An antibody Fv against a TrfB repressor domain protein

The starting design is an antibody Fv that sits on a mostly helical patch of a TrfB transcriptional repressor domain-containing protein from Gammaproteobacteria. All structures and binding outcomes here are computed, not measured.

Target: MNVHPQSFAKAVRAVKPSQEIKDRAYQVLVEGTPTLDVFQRDAPNAEKEYRVLVDLFKHAVAPTEQPMFTQLQLVSITTEFRFIKYWVFMALSLVLVDGYTMSQVGRLLGMSRQQVNIGVTKAKEKALFLGILEDAPDLETITVQIPKAIAKQVKDYEHEFASAAVKEGAQKRPVFAVLNNDDADRVEKFIDELQSIRQADG

Starting design: VH: EVQLVQSGAEVKKPGESLKISCKGSGYDFTKSIIGWVRQMPGKGLEWMGFILPHSGYTNYAPSFQGQVTISADKSISTAYLQWSSLKASDTAMYYCARVDLKSGGDALDSWGQGTLVTVSS VL: DIQMTQSPSSLSASVGDRVTITCRASQSIRNYLAWYQQKPGKAPKLLIYAASSLQSGVPSRFSGSGSGTDFTLTISSLQPEDFATYYCQQLYGLPFTFGQGTKVEIK

Backbone model:
């Protein structure tokens, strides 16, 4: 992230952050320090600190893409997600409501571009299902059936699991979730283990 | 025709509970939000928060968080605003209003007639 | 919270006058701004959405302009039924705040 120092100074005058947050945001936005080296996600005040960082970014950097949803539309879409972390919701808002690129948002929030894209894709799929978005030819809804015993774990994970489960031929239901890297890895490991146990020579 | 019809005026004492209603008709109640707006006597409009009837999700403006409860019963297309213990400072006109989520052009495009709540000791 | 500041707080005008009301946001809200008219004892009525789009059934003498932080509601030729209080509201970010209102009175 290579925000110009003058743009950062202007953002500081508008947002009026504490000196501590200002110094940390300068490292991220101006000096390009990785966000997770400076801003922790799990600290008691982490969400508030991330909100200030996002506000500074928004005052310093203009969006370059067309927004897809209003704030109310995004909230409506995301209330159907079982679990959504605050930084994931911020990422979706910055991309879909504000029009920032997935690459900028990923760098800002300590997410990979792929993690941001997974969330964006799921939001578009849900918007189609809810009738908020009438035409999205790049999206496809698949119906999969999975054993009830693993459905609970699958509900929080991505399409890759749904694709793997379809190969088993069991009755399955659609799963729609936005995952952090750790949870995605756990689901992928579980799917791989399940497939090895239930492998059919077919 | 889109209509929002609110329950009638209320006169209450401090400490009493109250639940006022807003019934929507002429549109798909589940494809919109219902927002609540307070107007104190002689004052401007204040955003209180909203509900998404399809999921039951609520969001409150910070000054109203913990002060009121917003709810809905989508089977009868009705939203509610509720106090567990009224204060004299709750004396105001309360409006419900909707935003059509399908339009993509956010605004409170339909308003209820208002419910006057008077809280006097 | 995004603060919305209307100007003026009140004005006096005659029938036929051009009236201009401004609304300023504390940060960019792009075009997510609505204008409402409220007459005494009545619910507000939507006039303009998306900063410049005229709501169905609203007379063409009403128009809205602006984007970002500075917005204007214009009444090109004031009519007797236009004496009311006017509010802007941003719907860009939660909470969806209103301006303090502008009262348009008979001179």
């Amino acid at each position: 992230m290579n925000v110009h120092p003058q743009s950062f100074a202007k953002a500081v005058r508008a947002v009026k952050p504490s000196q501590e947050i200002k110094d940390r945001a300068y490292q991220v936005l101006v000096e390009g320090t990785p966000t997770l080296d400076v801003f922790q996600r799990d600290a008691p005040n982490a969400e508030k600190e991330y909100r200030v960082l996002v506000d500074l970014f928004k005052h310093a950097v203009a969006p370059t893409e067309q927004p897809m949803f209003t704030q109310l539309q995004l909230v409506s879409i995301t209330t159907e997600f079982r679990f959504i972390k605050y930084w994931v919701f911020m990422a979706l808002s910055l991309v879909l409501v504000d029009g920032y690129t997935m690459s900028q948002v990923g760098r800002l929030l300590g997410m990979s571009r792929q993690q941001v894209n997974i969330g964006v894709t799921k939001a578009k799929e849900k918007a189609l299902f809810l009738g908020i978005l009438e035409d999205a030819p790049d999206l496809e809804t698949i119906t999969v059936q999975i054993p009830k015993a693993i459905a609970k774990q699958v509900k929080d994970y991505e399409h890759e699991f749904a694709s793997a489960a379809v190969k088993e031929g069991a009755q399955k239901r659609p799963v729609f979730a936005v995952l952090n890297n750790d949870d995605a890895d756990r689901v992928e490991k579980f799917i791989d283990e399940l497939q090895s146990i239930r492998q059919a020579d077919g | 025709e889109v209509q929002l019809v609110q329950s009638g005026a209320e006169v209450k004492k401090p400490g009493e509970s109250l639940k006022i209603s807003c019934k929507g008709s002429g549109y798909d109640f589940t494809k919109s939000i219902i927002g609540w707006v307070r107007q104190m006597p002689g004052k401007g409009l204040e955003w209180m928060g909203f509900i998404l009837p399809h999921s039951g999700y609520t969001n409150y403006a910070p000054s109203f968080q913990g002060q009121v409860t917003i709810s809905a019963d989508k089977s009868i297309s009705t939203a509610y605003l509720q106090w567990s213990s009224l204060k004299a400072s709750d004396t105001a006109m309360y409006y419900c209003a909707r935003v059509d989520l399908k339009s993509g052009g956010d605004a409170l495009d339909s308003w209820g007639q208002g419910t006057l709540v008077t809280v006097s000791s | 919270d995004i603060q919305m500041t209307q100007s003026p707080s009140s004005l006096s005008a005659s029938v036929g006058d051009r009236v201009t009301i401004t609304c300023r946001a504390s940060q960019s809200i792009r075009n997510y701004l609505a204008w409402y008219q409220q007459k005494p004892g009545k619910a507000p009525k939507l006039l303009i959405y998306a900063a410049s789009s005229l709501q169905s059934g609203v007379p063409s003498r009403f128009s809205g302009s602006g984007s970002g932080t500075d917005f204007t509601l214009t009444i090109s030729s004031l009519q007797p039924e236009d004496f009311a209080t006017y509010y802007c509201q941003q719907l860009y970010g939660l909470p969806f705040t209103f301006g303090q209102g502008t009262k348009v009175e008979i001179k």

Binder residues are marked HC (heavy chain) or LC (light chain) and numbered sequentially along each chain. Unmarked residues belong to the target.

Target L72 lies at the centre, surrounded by HC I33, HC F50, HC V99, HC L101, HC D106 and LC F96. Beside it, HC D106 hydrogen bonds to T70. HC L52 and HC Y57 cover the helix around T79, and HC H54 hydrogen bonds to E80. On the other flank, LC R30 and LC Y92 reach the region of V97 and D98.

Consider HC H54R with LC R30I. Relative to the start, predicted affinity is raised, and both changes are kept. The hydrogen bond to E80 becomes a salt bridge, as suits a reliably charged arginine, and the longer side chain reaches L130. LC I30 rests on D98, giving up backbone bonds to V97 and D98, while LC Y32 picks up bonds to the backbone of F69 and V97. Either change could account for the gain.

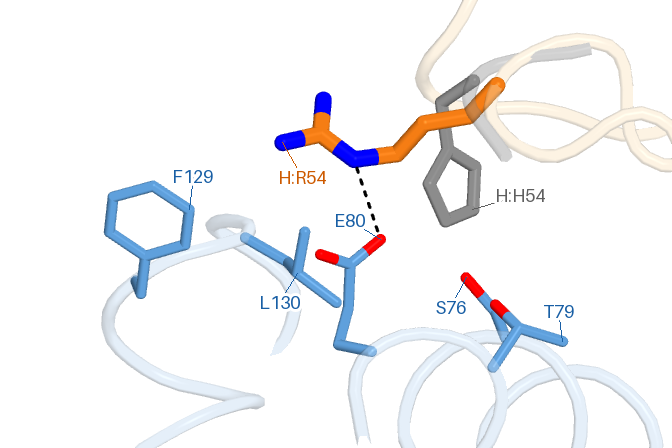
HC H54R near target E80 and L130, with the old side chain gray, the new one orange and target residues blue. In every panel, a dashed line is a polar contact in that particular model; the text follows the consensus of the predictions, so the two can differ.

If HC Y57W and LC Y92A are made, binding is likely to be far poorer than for the best design so far. The HC tyrosine lay against V75 and T79, and the LC tyrosine hydrogen bonded to K58 and D98, which an alanine side chain cannot do. The variant has no reliable modelled placement, so those bonds are only a suspected cause.

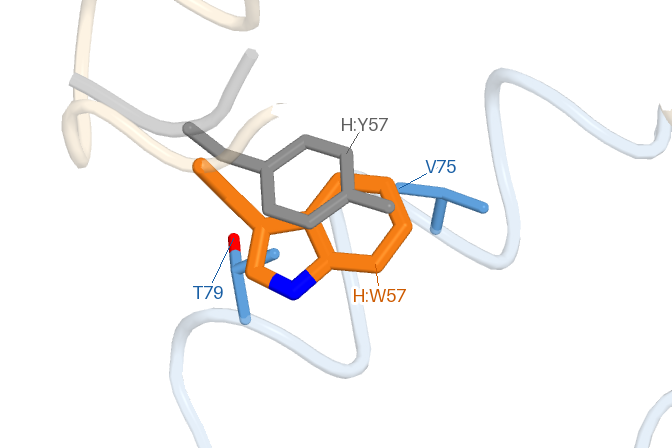
HC Y57W beside target V75 and T79.

With HC L101M and LC F96V, the predicted hold on the target loosens. The methionine lies against I132, abandoning the leucine's contacts with L72 and Q73, and the small valine no longer reaches L72. Both changes strip cover from that central leucine, a plausible reason for the loss.

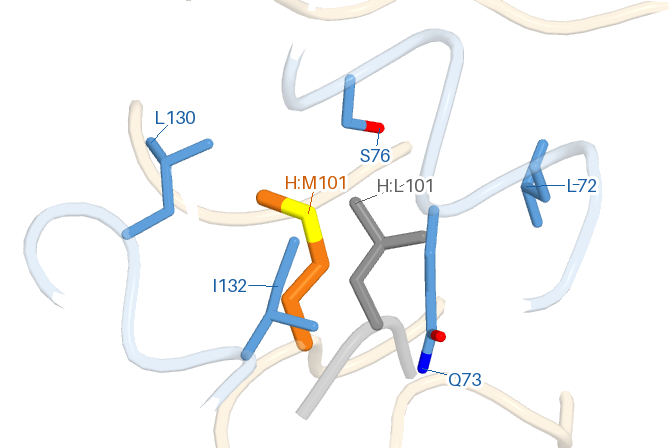
HC L101M among target L72, Q73 and I132.

If HC R54T is made, the Fv is expected to bind worse. Threonine is short and neutral, and keeps neither the E80 salt bridge nor the contact with L130. Because this change comes alone, it ties the loss to replacing the arginine.

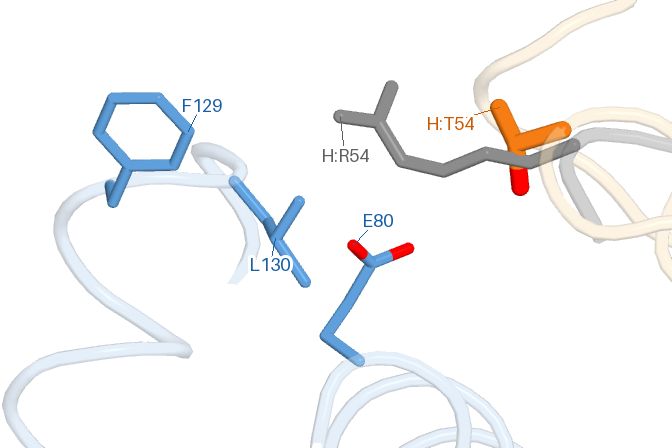
HC R54T facing target E80, F129 and L130.

When HC G105N and LC Y92N are introduced, the modelled complex is far weaker, with no trustworthy arrangement. HC G105 had a backbone hydrogen bond to T70, which a larger residue might disturb, and asparagine may be too short to replace the tyrosine at K58 and D98. LC Y92 is again implicated, though not isolated.

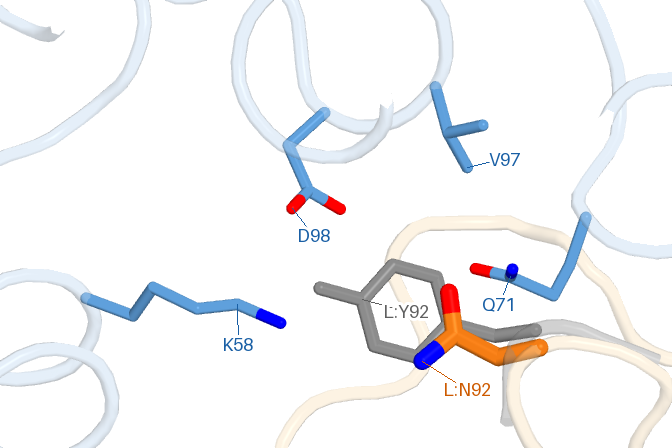
LC Y92N near target K58, Q71 and D98.

Consider LC Y32R. Predicted affinity rises, making this the best design so far. The arginine keeps the bond to the F69 backbone and the contact with T70, but loses V97, and LC I30 leaves D98. These contacts do not explain the gain, though a positive charge in the neighbourhood of D98 might help.

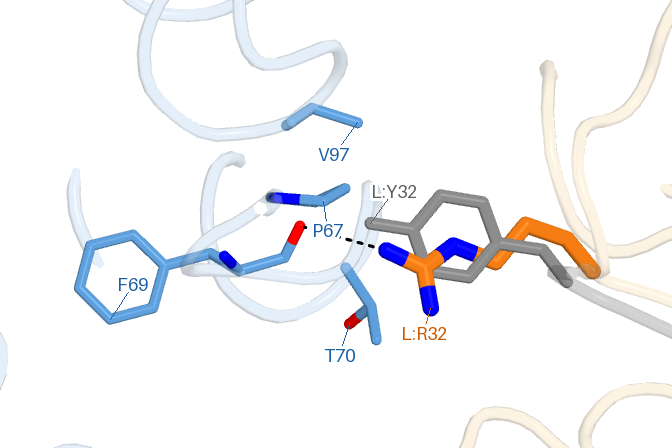
LC Y32R beside target F69, T70 and V97.

If HC L52I/S55P is made, binding is likely to be poorer. The isoleucine touches V75 and S76 where leucine touched S76 and T79. Proline settles against T79, which serine only grazed, and HC R54 loses L130. Proline's restricted backbone may shift the neighbouring arginine, but the two changes cannot be separated here.

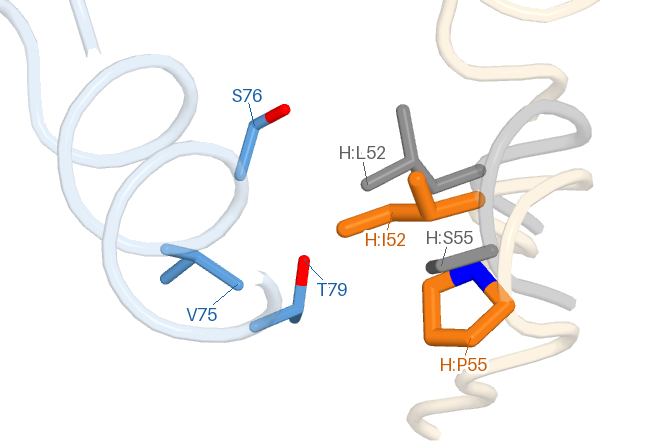
HC L52I/S55P along target V75, S76 and T79.

With HC L101N, the computed hold loosens greatly, and the Fv can no longer be placed with confidence. The leucine lay against L72 while its backbone bonded to Q73. A polar amide is probably a poor substitute in this hydrophobic enclosure, since burying it costs hydrogen bonds to water.

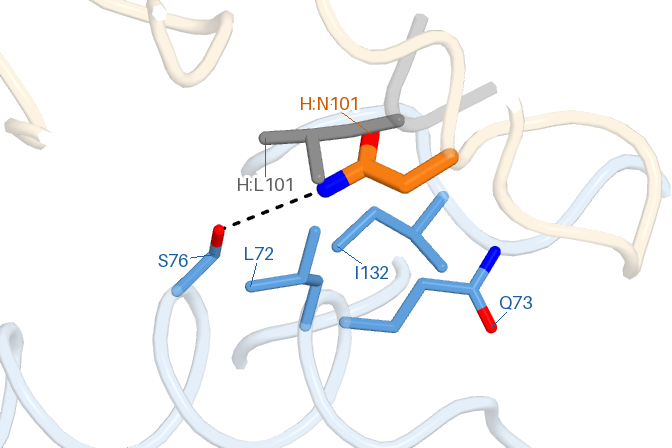
HC L101N near target L72, Q73 and S76.

If HC L52I and LC L91F are made, the Fv is predicted to bind about equally well, and neither change is kept. The isoleucine again trades T79 for V75, while HC S55 bonds to T79. The phenylalanine reaches L72, where the LC leucine only brushed Q71. This casts suspicion on the earlier proline, unless the new ring is offsetting a cost of the isoleucine.

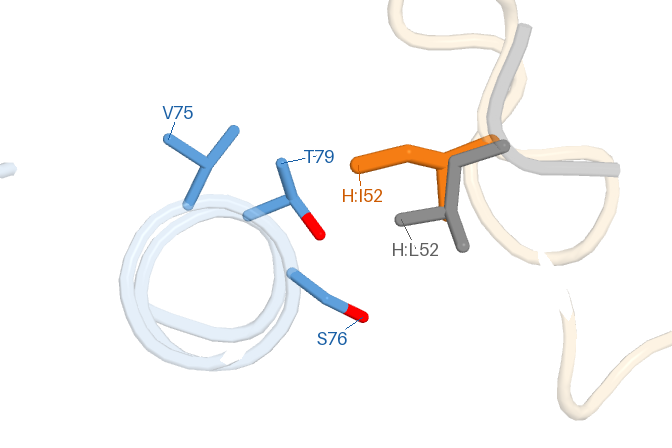
HC L52I against target V75, S76 and T79.

When HC R54Q/D106E is introduced, the predicted complex is much weaker. Neutral glutamine loses the salt bridge and only skims E80. Glutamate keeps the aspartate's charge but loses its hydrogen bond to T70 and its contact with L72, suggesting that length matters there.

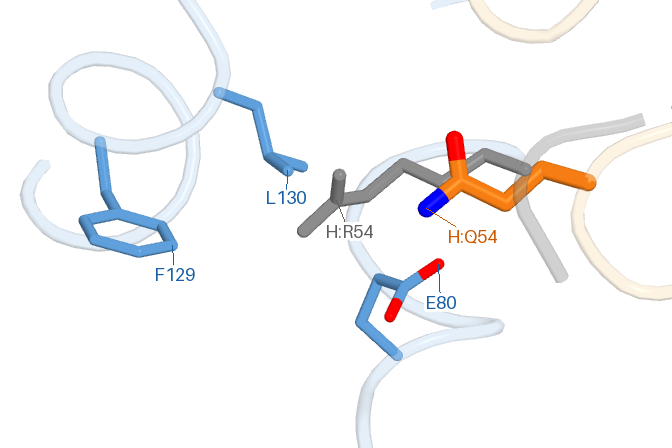
HC R54Q near target E80, F129 and L130.

Consider HC I33V/G104P. Against the best design so far, computed affinity is raised, and both changes carry forward. Valine still meets L72, and proline, like the glycine, hardly touches the target. The gains appear nearby: HC F50 reaches V75, HC L101 reaches S76, and HC D106 bonds to the Q71 backbone, although LC R32 leaves T70. Proline may stiffen the loop usefully, or the smaller valine may allow closer seating.

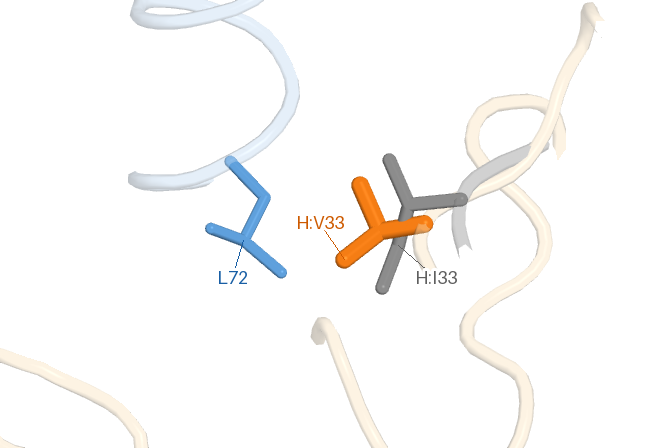
HC I33V beside target L72.

If HC D106N and LC R32Q are made, binding is likely to be poorer. Asparagine retains the contacts with T70 and L72 but loses the bonds to the backbone of Q71 and L72, probably because a carboxylate accepts hydrogen bonds from backbone NH groups better than an amide does. The glutamine rests on T70, without the arginine's bonds to the backbone of F69 and V97. Either loss could matter.

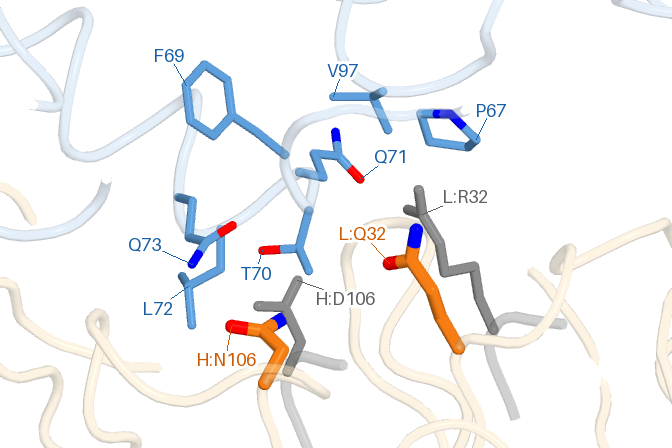
HC D106N and LC R32Q around target F69, T70, Q71, L72 and V97.

With HC F50L/D106F, the predicted hold loosens sharply, leaving no dependable structure to inspect. The original HC F50 ring covered L72 and V75, which leucine may do less fully. The new phenylalanine adds bulk and cannot make the aspartate's side-chain hydrogen bonds.

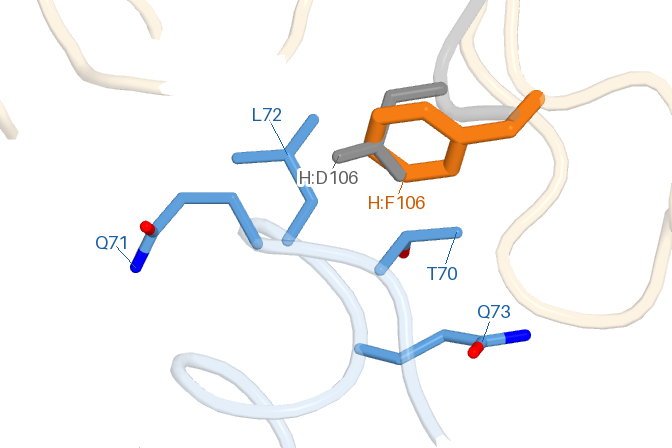
HC D106F laid onto the earlier design's pose, with target T70, Q71, L72 and Q73.

If HC R54G/D106Y is made, the Fv is expected to bind far worse, and its position is again uncertain. Glycine removes the side chain that met E80 and L130, while tyrosine is probably too large for the aspartate's place beside T70.

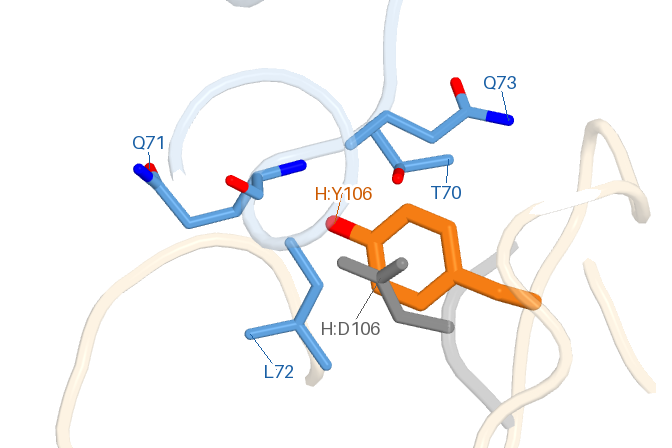
HC D106Y laid onto the earlier design's pose, beside target T70, Q71, L72 and Q73.

When HC R54I is introduced, the modelled complex is weaker. Like threonine, isoleucine finds no lasting contact to replace those with E80 and L130. Hydrophobicity alone seems insufficient without arginine's reach and charge.

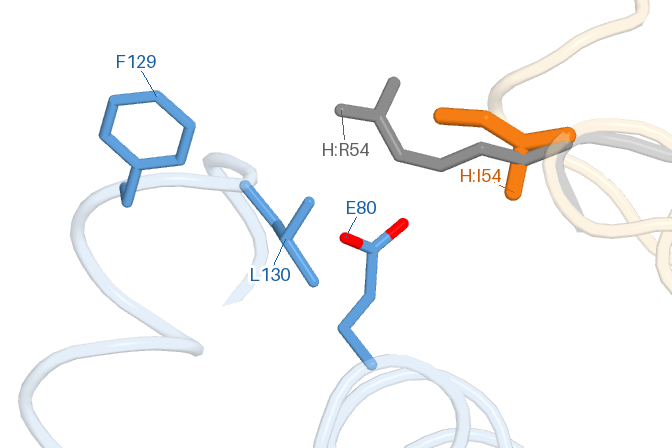
HC R54I facing target E80, F129 and L130.

Consider HC G105S. Predicted affinity is raised, and the change is kept. Serine only grazes T70, as glycine did, and the new contact is elsewhere, between LC R32 and V97. The local contacts do not explain the gain, though a less flexible loop might.

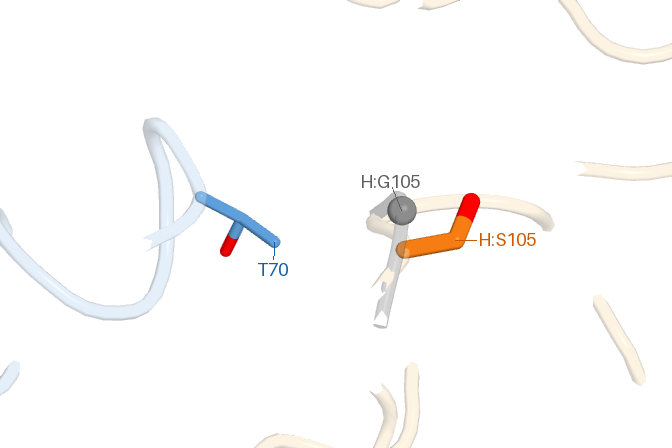
HC G105S near target T70.

This is the best design overall, carrying HC I33V/H54R/G104P/G105S and LC R30I/Y32R. It is predicted to bind far better than the start, with a confidently modelled interface.

Final design: VH: EVQLVQSGAEVKKPGESLKISCKGSGYDFTKSVIGWVRQMPGKGLEWMGFILPRSGYTNYAPSFQGQVTISADKSISTAYLQWSSLKASDTAMYYCARVDLKSPSDALDSWGQGTLVTVSS VL: DIQMTQSPSSLSASVGDRVTITCRASQSIINRLAWYQQKPGKAPKLLIYAASSLQSGVPSRFSGSGSGTDFTLTISSLQPEDFATYYCQQLYGLPFTFGQGTKVEIK

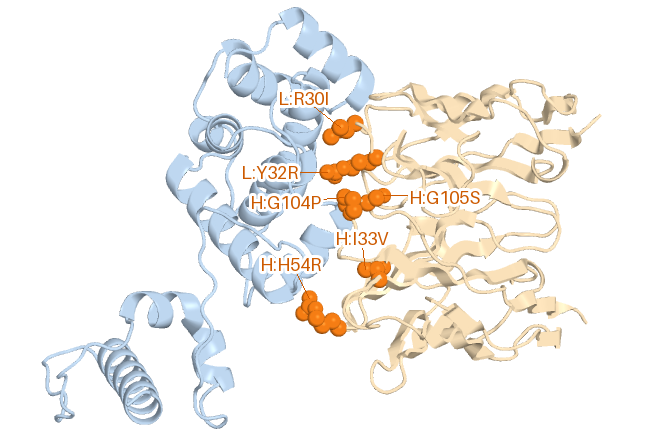
The final complex, with the target pale blue, the binder pale orange and side chains that differ from the start as orange spheres.

The predictions favor a hydrophobic enclosure for target L72, built from HC V33, HC F50, HC V99, HC L101 and LC F96, with HC L52 and HC Y57 along the adjoining helix. Around it they favor precisely placed polar groups: arginine at HC 54 for E80, aspartate at HC 106 for T70 and the following backbone, arginine at LC 32 for the backbone of F69 and V97, and tyrosine at LC 92 for K58 and D98. Proline and serine at HC 104 and 105 appear to suit the loop while hardly touching the target.

The clearest things to avoid are asparagine at HC 101 and short, uncharged residues at HC 54. Replacing HC D106 or LC Y92, shrinking the rings around L72, and putting proline at HC 55 also look unfavorable, though that evidence comes only from paired changes.